User: What is the target?

Advisor: It is a bleomycin resistance protein from Pseudomonadota. The binder is an antibody Fv, made of a VH and a VL chain.

User: These are the starting sequences.

Target: MNEQRWNALVPEFSVTDFGRSLAFYTNILGFSIQHQRTEPDFAYLDLEGAQIMLEQLSGNSWATGDMTPPLGRGVNFQIEISDLQPILQRLKAVQHPLFSEPEDEWYETEDSLSGQREFLVVDPDGYLLRFCQFLGEKPLES

Binder: VH: EVQLVESGGGLVQPGGSLRLSCAASGFTFGDSTMHWVRQAPGKGLEWVASINPKYGTTYYADSVKGRFTISADTSKNTAYLQMNSLRAEDTAVYYCARYDYSGYLDYWGQGTLVTVSS VL: DIQMTQSPSSLSASVGDRVTITCRASQSIEFLLAWYQQKPGKAPKLLIYSADNLESGVPSRFSGSRSGTDFTLTISSLQPEDFATYYCQQGFDLPRTFGQGTKVEIK

Backbone model:
Amino acid sequence: MNEQRWNALVPEFSVTDFGRSLAFYTNILGFSIQHQRTEPDFAYLDLEGAQIMLEQLSGNSWATGDMTPPLGRGVNFQIEISDLQPILQRLKAVQHPLFSEPEDEWYETEDSLSGQREFLVVDPDGYLLRFCQFLGEKPLES
Amino acid sequence: EVQLVESGGGLVQPGGSLRLSCAASGFTFGDSTMHWVRQAPGKGLEWVASINPKYGTTYYADSVKGRFTISADTSKNTAYLQMNSLRAEDTAVYYCARYDYSGYLDYWGQGTLVTVSS
Amino acid sequence: DIQMTQSPSSLSASVGDRVTITCRASQSIEFLLAWYQQKPGKAPKLLIYSADNLESGVPSRFSGSRSGTDFTLTISSLQPEDFATYYCQQGFDLPRTFGQGTKVEIK
């Protein structure tokens, strides 16, 4: 019915165990599968407009260096979603630790403060994810 | 093929100790949470403890906290339950089970009987 | 702790009957509810995961449903091999908790 538009930028994660990573991203993090194929095992995922691809690491993968975990060194991925709590609860349920506990930040814009809540988690291969939730705006005190 | 095999059950006096083992095969041990669930004779299922072997995170039922210790040895694909200060109410069949990112306890062992009696 | 209240505690039924077992969570557990079947002397066997997904190899006469915090296991046409005890279990939070069980007996 509705065809998912591809974002202009979509990171692709080479993963060491596709089945494990797909289950983590779909069952724990809540991503939905937009497209999936085999040879190699591959999935295109979406969560509230954030899109990520997963592909099974193989000898034919485009690698810029050593692919020994932890993978994704030097990058992190900010993912804005409407509610962090369901993911936090599912991570707790499988006893998967957080990289950083939830914290609120308020930062000044032109004439208000904007708030976000953020936690960080490392996926099974080491990719660092920053889930954030917009908390709204409040007025500056004058 | 996923298999879980419990061992180490037996008869022990109150106040005694036992160590149960759950030998796992057919899956990547560190990708699953390992659970112990017990069932007293004629009674329902009671969750006891769980460990995520990759991260070492543990959790215990209140009824066993301070007395039982769950651990895992990833080099042997084995989870353990060290049971100390055993009481008569700990008498049960002890099952190990796995929970992976697919969200369910999909494989269970055959169980090992622990009887705490004088 | 999340309490799982399962009903009935037992029931008697005949082959061919429709059987319904309910489980109520004391708070939201989303879809993280499993149903297990246990026969005497055997380990529990997973039937339904994530409230309404049928485990591989489980007959289609078994189904699960959710309405808020109320969960239902239905056997559409009871078979001789279905006489067993059934448990629900929440996978949402620690400690894990089970319903007290429902024994399904032959009439």

Where is the site?

Advisor: It spans helical target residues from R20 to I28 and from P86 to V94, the loop from Q95 to P97, and nearby D17 and V122 to P124. Binder residues are marked VH or VL and numbered sequentially along each chain, and unmarked residues are the target's. All structures and outcomes here are computed, not measured, with each effect coming from a comparison of predicted interfaces.

User: The starting Fv is the working design for the first round. What does VH S50L do in CDR-H2?

Advisor: It is predicted to bind far worse. The serine hydrogen bonds to Q95, and with leucine the complex cannot be modelled reliably. Leucine is bulkier and has no polar group, and either difference could matter.

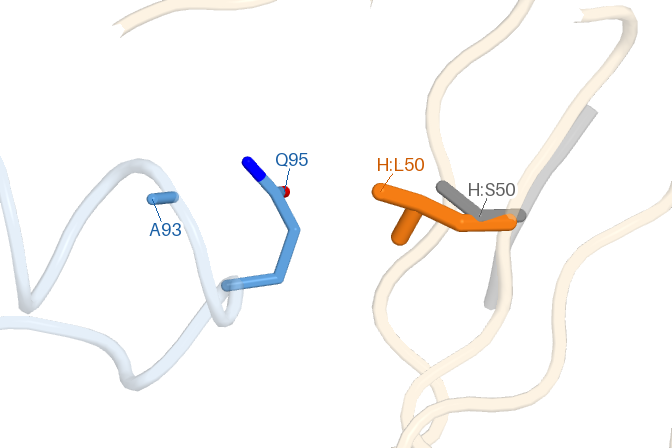
VH S50L beside target A93 and Q95, with the old side chain gray, the new one orange and target residues blue. These views use one predicted model apiece and draw its polar contacts as dashes; some don't hold up in repeat predictions, and the text doesn't count them.

User: What about VH S50N?

Advisor: That is a large predicted loss, again with no trustworthy binding arrangement. Asparagine can hydrogen bond, so polarity alone is not enough. Together the two edits suggest that the space beside Q95 suits something as small as serine, which stays.

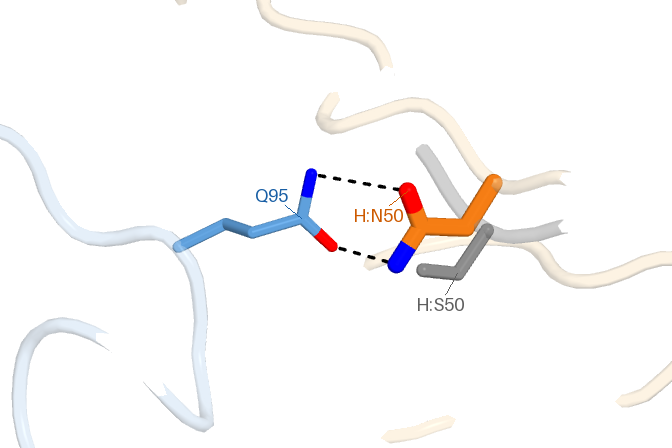
VH S50N with target Q95.

User: How does VL D93Q fare in CDR-L3?

Advisor: It is far inferior by the score. The aspartate hydrogen bonds to Q89 and forms a salt bridge with K92. Glutamine is longer and neutral, so it cannot supply that charge pairing. This may explain the loss, though the new complex is too uncertain to inspect.

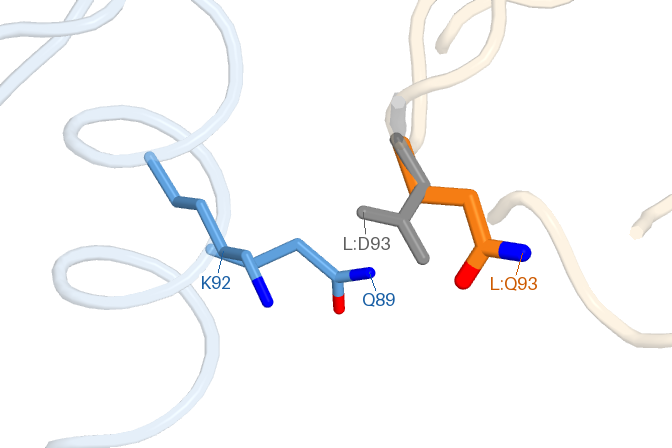
VL D93Q with target Q89 and K92.

User: And VH Y99T, in CDR-H3?

Advisor: It is a predicted gain and enters the working design. The tyrosine rests against V94, whereas threonine makes no consistent target contact, and the backbone hydrogen bond from VH Y101 to N27 also disappears. These contacts do not explain the gain, although a smaller residue might let the loop settle differently.

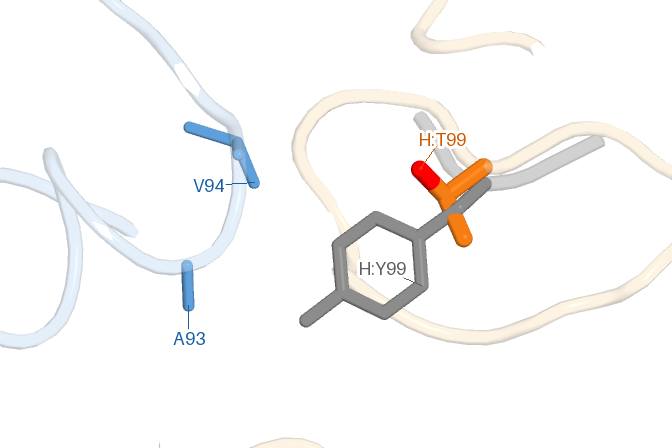
VH Y99T with target A93 and V94.

User: What happens with VH Y101F, in the same loop?

Advisor: It is predicted to be severely damaging, so tyrosine stays. The tyrosine lies against R20, A23, F24, I28, V94 and P124. Phenylalanine keeps R20, A23, F24 and I28 but lets go of V94 and P124, and VL L94 loses touch with K92. Since only the hydroxyl is removed, that group may help seat the ring.

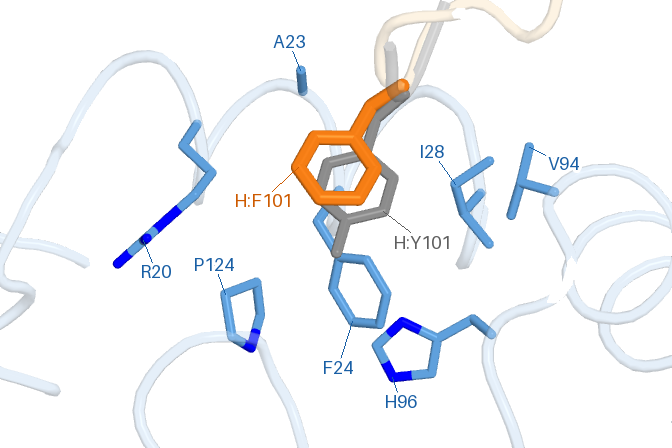
VH Y101F with target R20, A23, F24, I28, V94, H96 and P124.

User: What does VH P53V do in CDR-H2?

Advisor: It is superior by the score and is carried forward alongside VH Y99T. Neither proline nor valine holds a steady contact with the target, but neighboring VH K54 now leans on P124. The effect is probably indirect, with the removal of proline's backbone constraint letting the loop adjust.

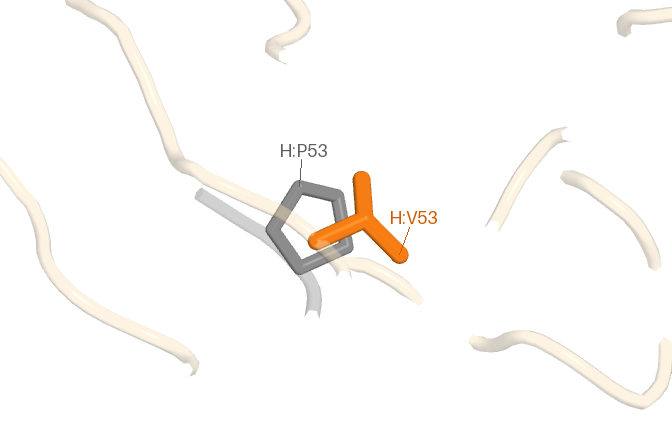
VH P53V, with no target residue close enough to be drawn.

User: How about VH Y101W?

Advisor: The prediction is a large loss. In the working design, the tyrosine fills its patch between the target helix and P124 and hydrogen bonds to H96. Tryptophan yields no dependable model of the complex. With phenylalanine also disfavored, the site seems to select tyrosine's particular shape and polar tip over aromatic character alone.

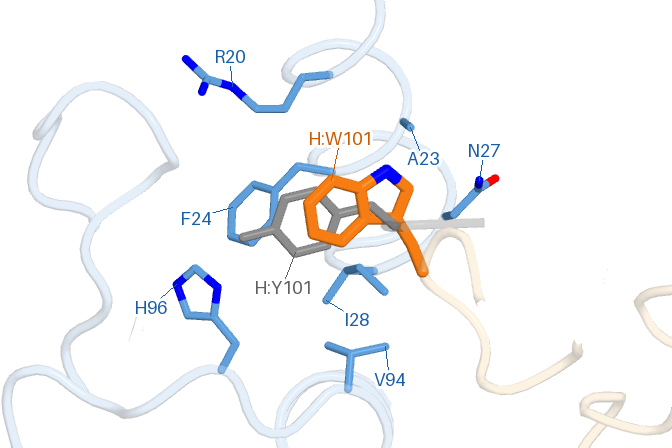
VH Y101W with target R20, A23, F24, N27, I28, V94 and H96.

User: What comes of VH G103F in CDR-H3?

Advisor: It is predicted to bind better and joins the working design. Glycine only grazes V94, while phenylalanine nestles against N27, I28, R90, A93 and V94, spanning both helical stretches. VH Y101 gives up its contacts with I28 and V94 and its hydrogen bond to H96. Covering this largely nonpolar patch with a ring apparently outweighs those costs.

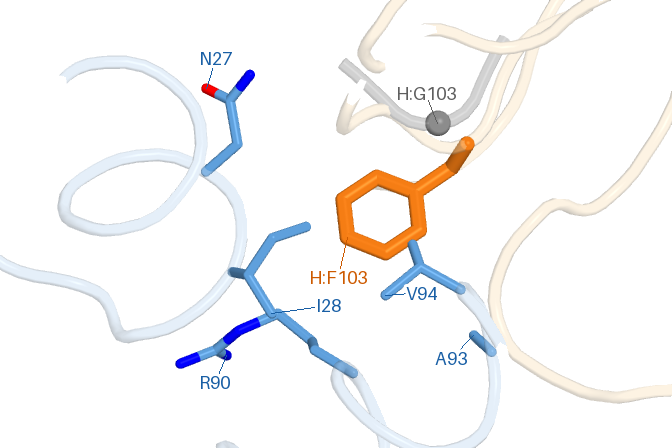
VH G103F with target N27, I28, R90, A93 and V94.

User: What is the effect of VH N52D in CDR-H2?

Advisor: It is far inferior by the score. Asparagine hydrogen bonds to the V94 backbone and rests on Q95. Aspartate keeps only the Q95 contact, and VH K54 slips off P124. The likely cause is that asparagine's amide can donate a hydrogen bond to a backbone carbonyl, whereas a carboxylate cannot and is costly to bury.

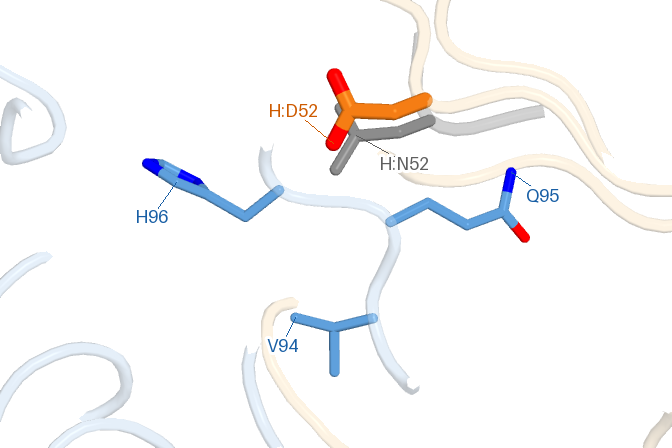
VH N52D with target V94, Q95 and H96.

User: And VL F92Y, in CDR-L3?

Advisor: It is predicted to be tolerated, with no real change, so the working design keeps phenylalanine. Both residues lie against Q89 and hydrogen bond to it through their backbone. The added hydroxyl finds no target partner.

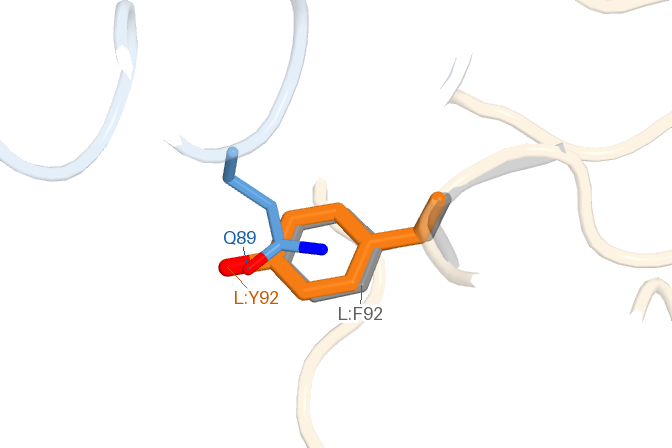
VL F92Y with target Q89.

User: What does VH Y55E do in CDR-H2?

Advisor: It is predicted to bind much worse. Tyrosine covers H96 and P97, while glutamate retains only P97. A flat aromatic face suits histidine and proline rings, and a flexible acid probably replaces it poorly. The nearby acidic D123 may also disfavor the charge.

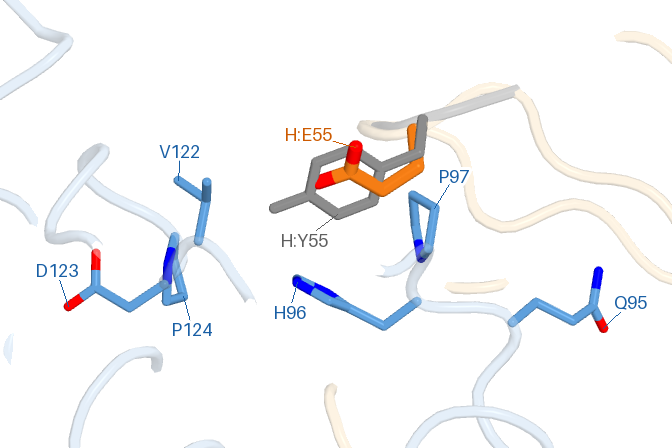
VH Y55E with target Q95, H96, P97, V122, D123 and P124.

User: How does VH F103D compare?

Advisor: It is a predicted loss, and phenylalanine remains. The ring's contacts with N27, I28, R90, A93 and V94 vanish, and aspartate forms no lasting replacement, even with R90 nearby. Like the glycine comparison, this points to a need for nonpolar bulk.

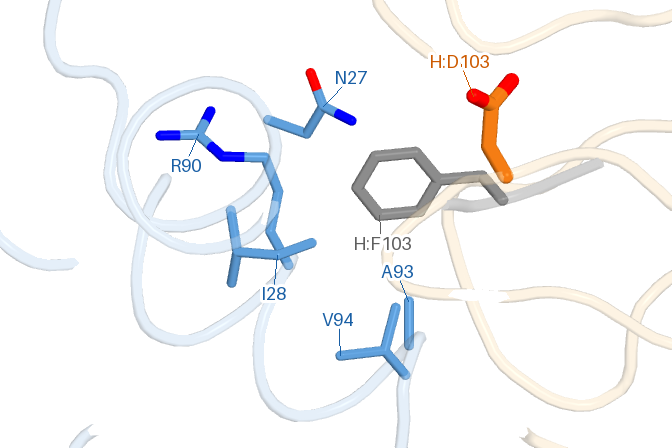
VH F103D with target N27, I28, R90, A93 and V94.

User: What about VH I51V in CDR-H2?

Advisor: The two designs are about level by the score, so isoleucine stays. Either residue only brushes Q95, and trimming a methyl group appears to matter little to the interface.

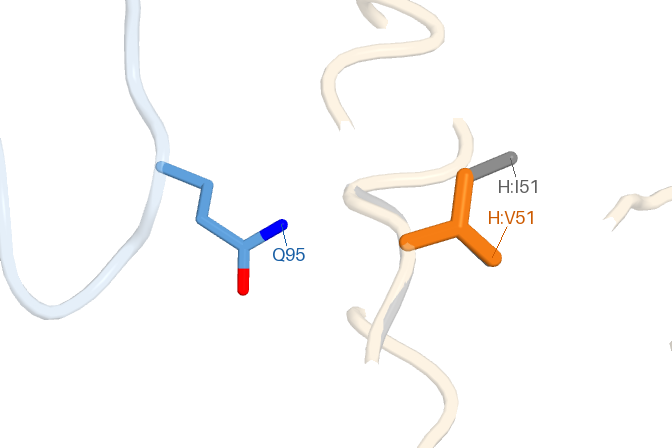
VH I51V with target Q95.

User: What follows from VL L94E in CDR-L3?

Advisor: It is predicted to be highly damaging. Leucine sits against A93 and Q95. Glutamate trades that packing for a hydrogen bond to Q95, and VH Y59 comes into contact with Q95 too. However, the backbones of VH S50 and VH T57 lose their hydrogen bonds to that residue. The new polar contact seems to disturb the network already holding Q95.

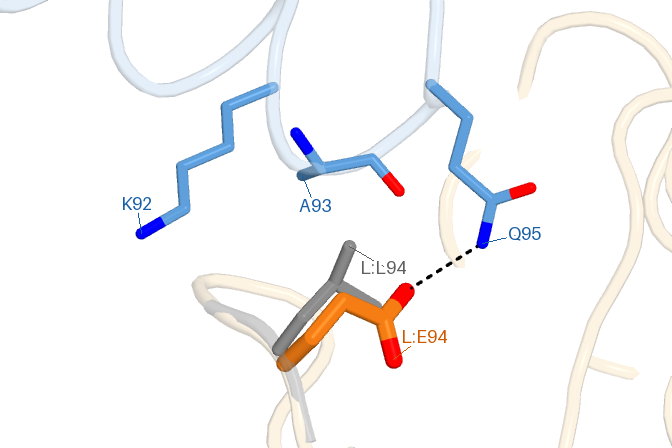
VL L94E with target K92, A93 and Q95.

User: What does VH N52G do?

Advisor: It is predicted to bind worse, though the drop is smaller than with aspartate. Glycine loses the hydrogen bond to the V94 backbone and hardly reaches Q95. VH K54 moves away from R20 and P124, and VH Y55 leaves H96. VH T33 picks up a hydrogen bond to the V94 backbone, which, along with the absence of a new charge, may soften the loss.

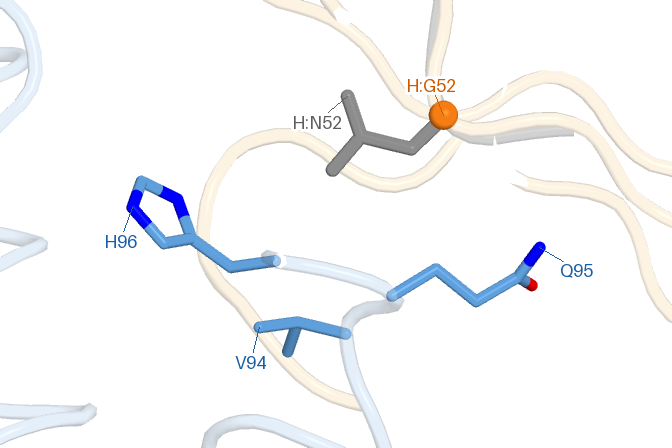
VH N52G with target V94, Q95 and H96.

User: And VH D31F, in CDR-H1?

Advisor: It is predicted to be neutral and is not adopted. Aspartate lies against R20 and forms a salt bridge with it, but also sits near the negative D17. Phenylalanine keeps the R20 packing and sheds both charge interactions. VH K54 loses its P124 contact but also its unfavorable closeness to R20. These changes plausibly cancel.

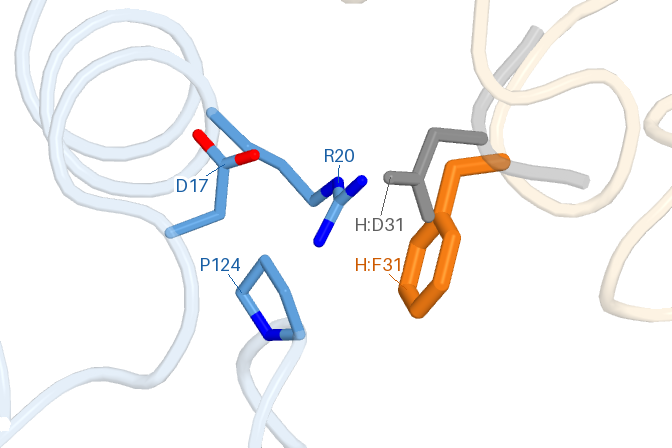
VH D31F with target D17, R20 and P124.

User: How does VL L94G fare?

Advisor: It is inferior by the score, so leucine stays. Glycine gives up the Q95 packing and scarcely meets A93. VH Y59 gains contact with Q95 and a hydrogen bond to the K92 backbone, but VH Y101 loses A23 and VL D93 loses its hydrogen bond to Q89. Both replacements suggest that leucine's nonpolar bulk helps keep the surrounding contacts in place.

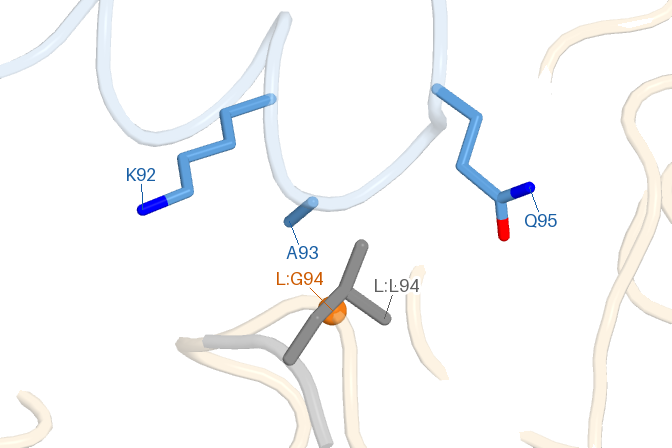
VL L94G with target K92, A93 and Q95.

User: Which design is best overall?

Advisor: It carries VH P53V+Y99T+G103F, with VL unchanged. It is predicted to bind far better than the start, and its interface is modelled with confidence.

Final design: VH: EVQLVESGGGLVQPGGSLRLSCAASGFTFGDSTMHWVRQAPGKGLEWVASINVKYGTTYYADSVKGRFTISADTSKNTAYLQMNSLRAEDTAVYYCARTDYSFYLDYWGQGTLVTVSS VL: DIQMTQSPSSLSASVGDRVTITCRASQSIEFLLAWYQQKPGKAPKLLIYSADNLESGVPSRFSGSRSGTDFTLTISSLQPEDFATYYCQQGFDLPRTFGQGTKVEIK

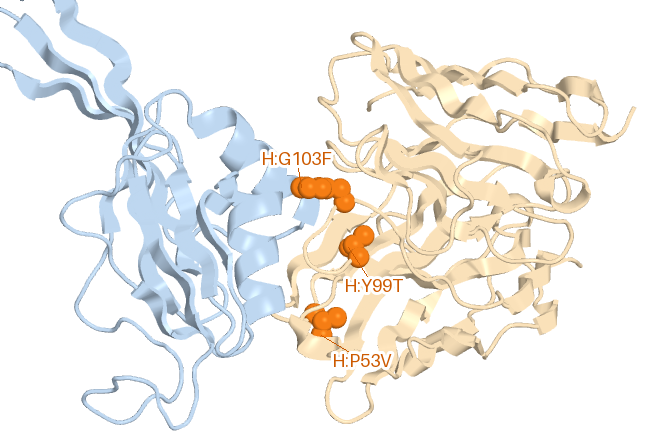
The whole final complex, with the target pale blue, the binder pale orange and side chains that differ from the start shown as orange spheres.

User: What does this target want from a binder?

Advisor: The predictions favor aromatic rings on its nonpolar patches: tyrosine specifically at VH 101 against R20, A23, F24 and P124, phenylalanine at VH 103 over I28, A93 and V94, and tyrosine at VH 55 on H96 and P97. Around V94 and Q95, they favor a small serine at VH 50, the asparagine amide at VH 52 and a nonpolar leucine at VL 94. Aspartate is preferred at VL 93, facing Q89 and K92. Threonine at VH 99 and valine at VH 53 appear to help indirectly, while VH 31, VH 51 and VL 92 tolerate the alternatives tried.

The predictions argue against enlarging VH 50, swapping the ring at VH 101, neutralizing VL 93, cutting VH 52 or VL 94 down to glycine, and placing acids at VH 52, VH 55, VH 103 or VL 94.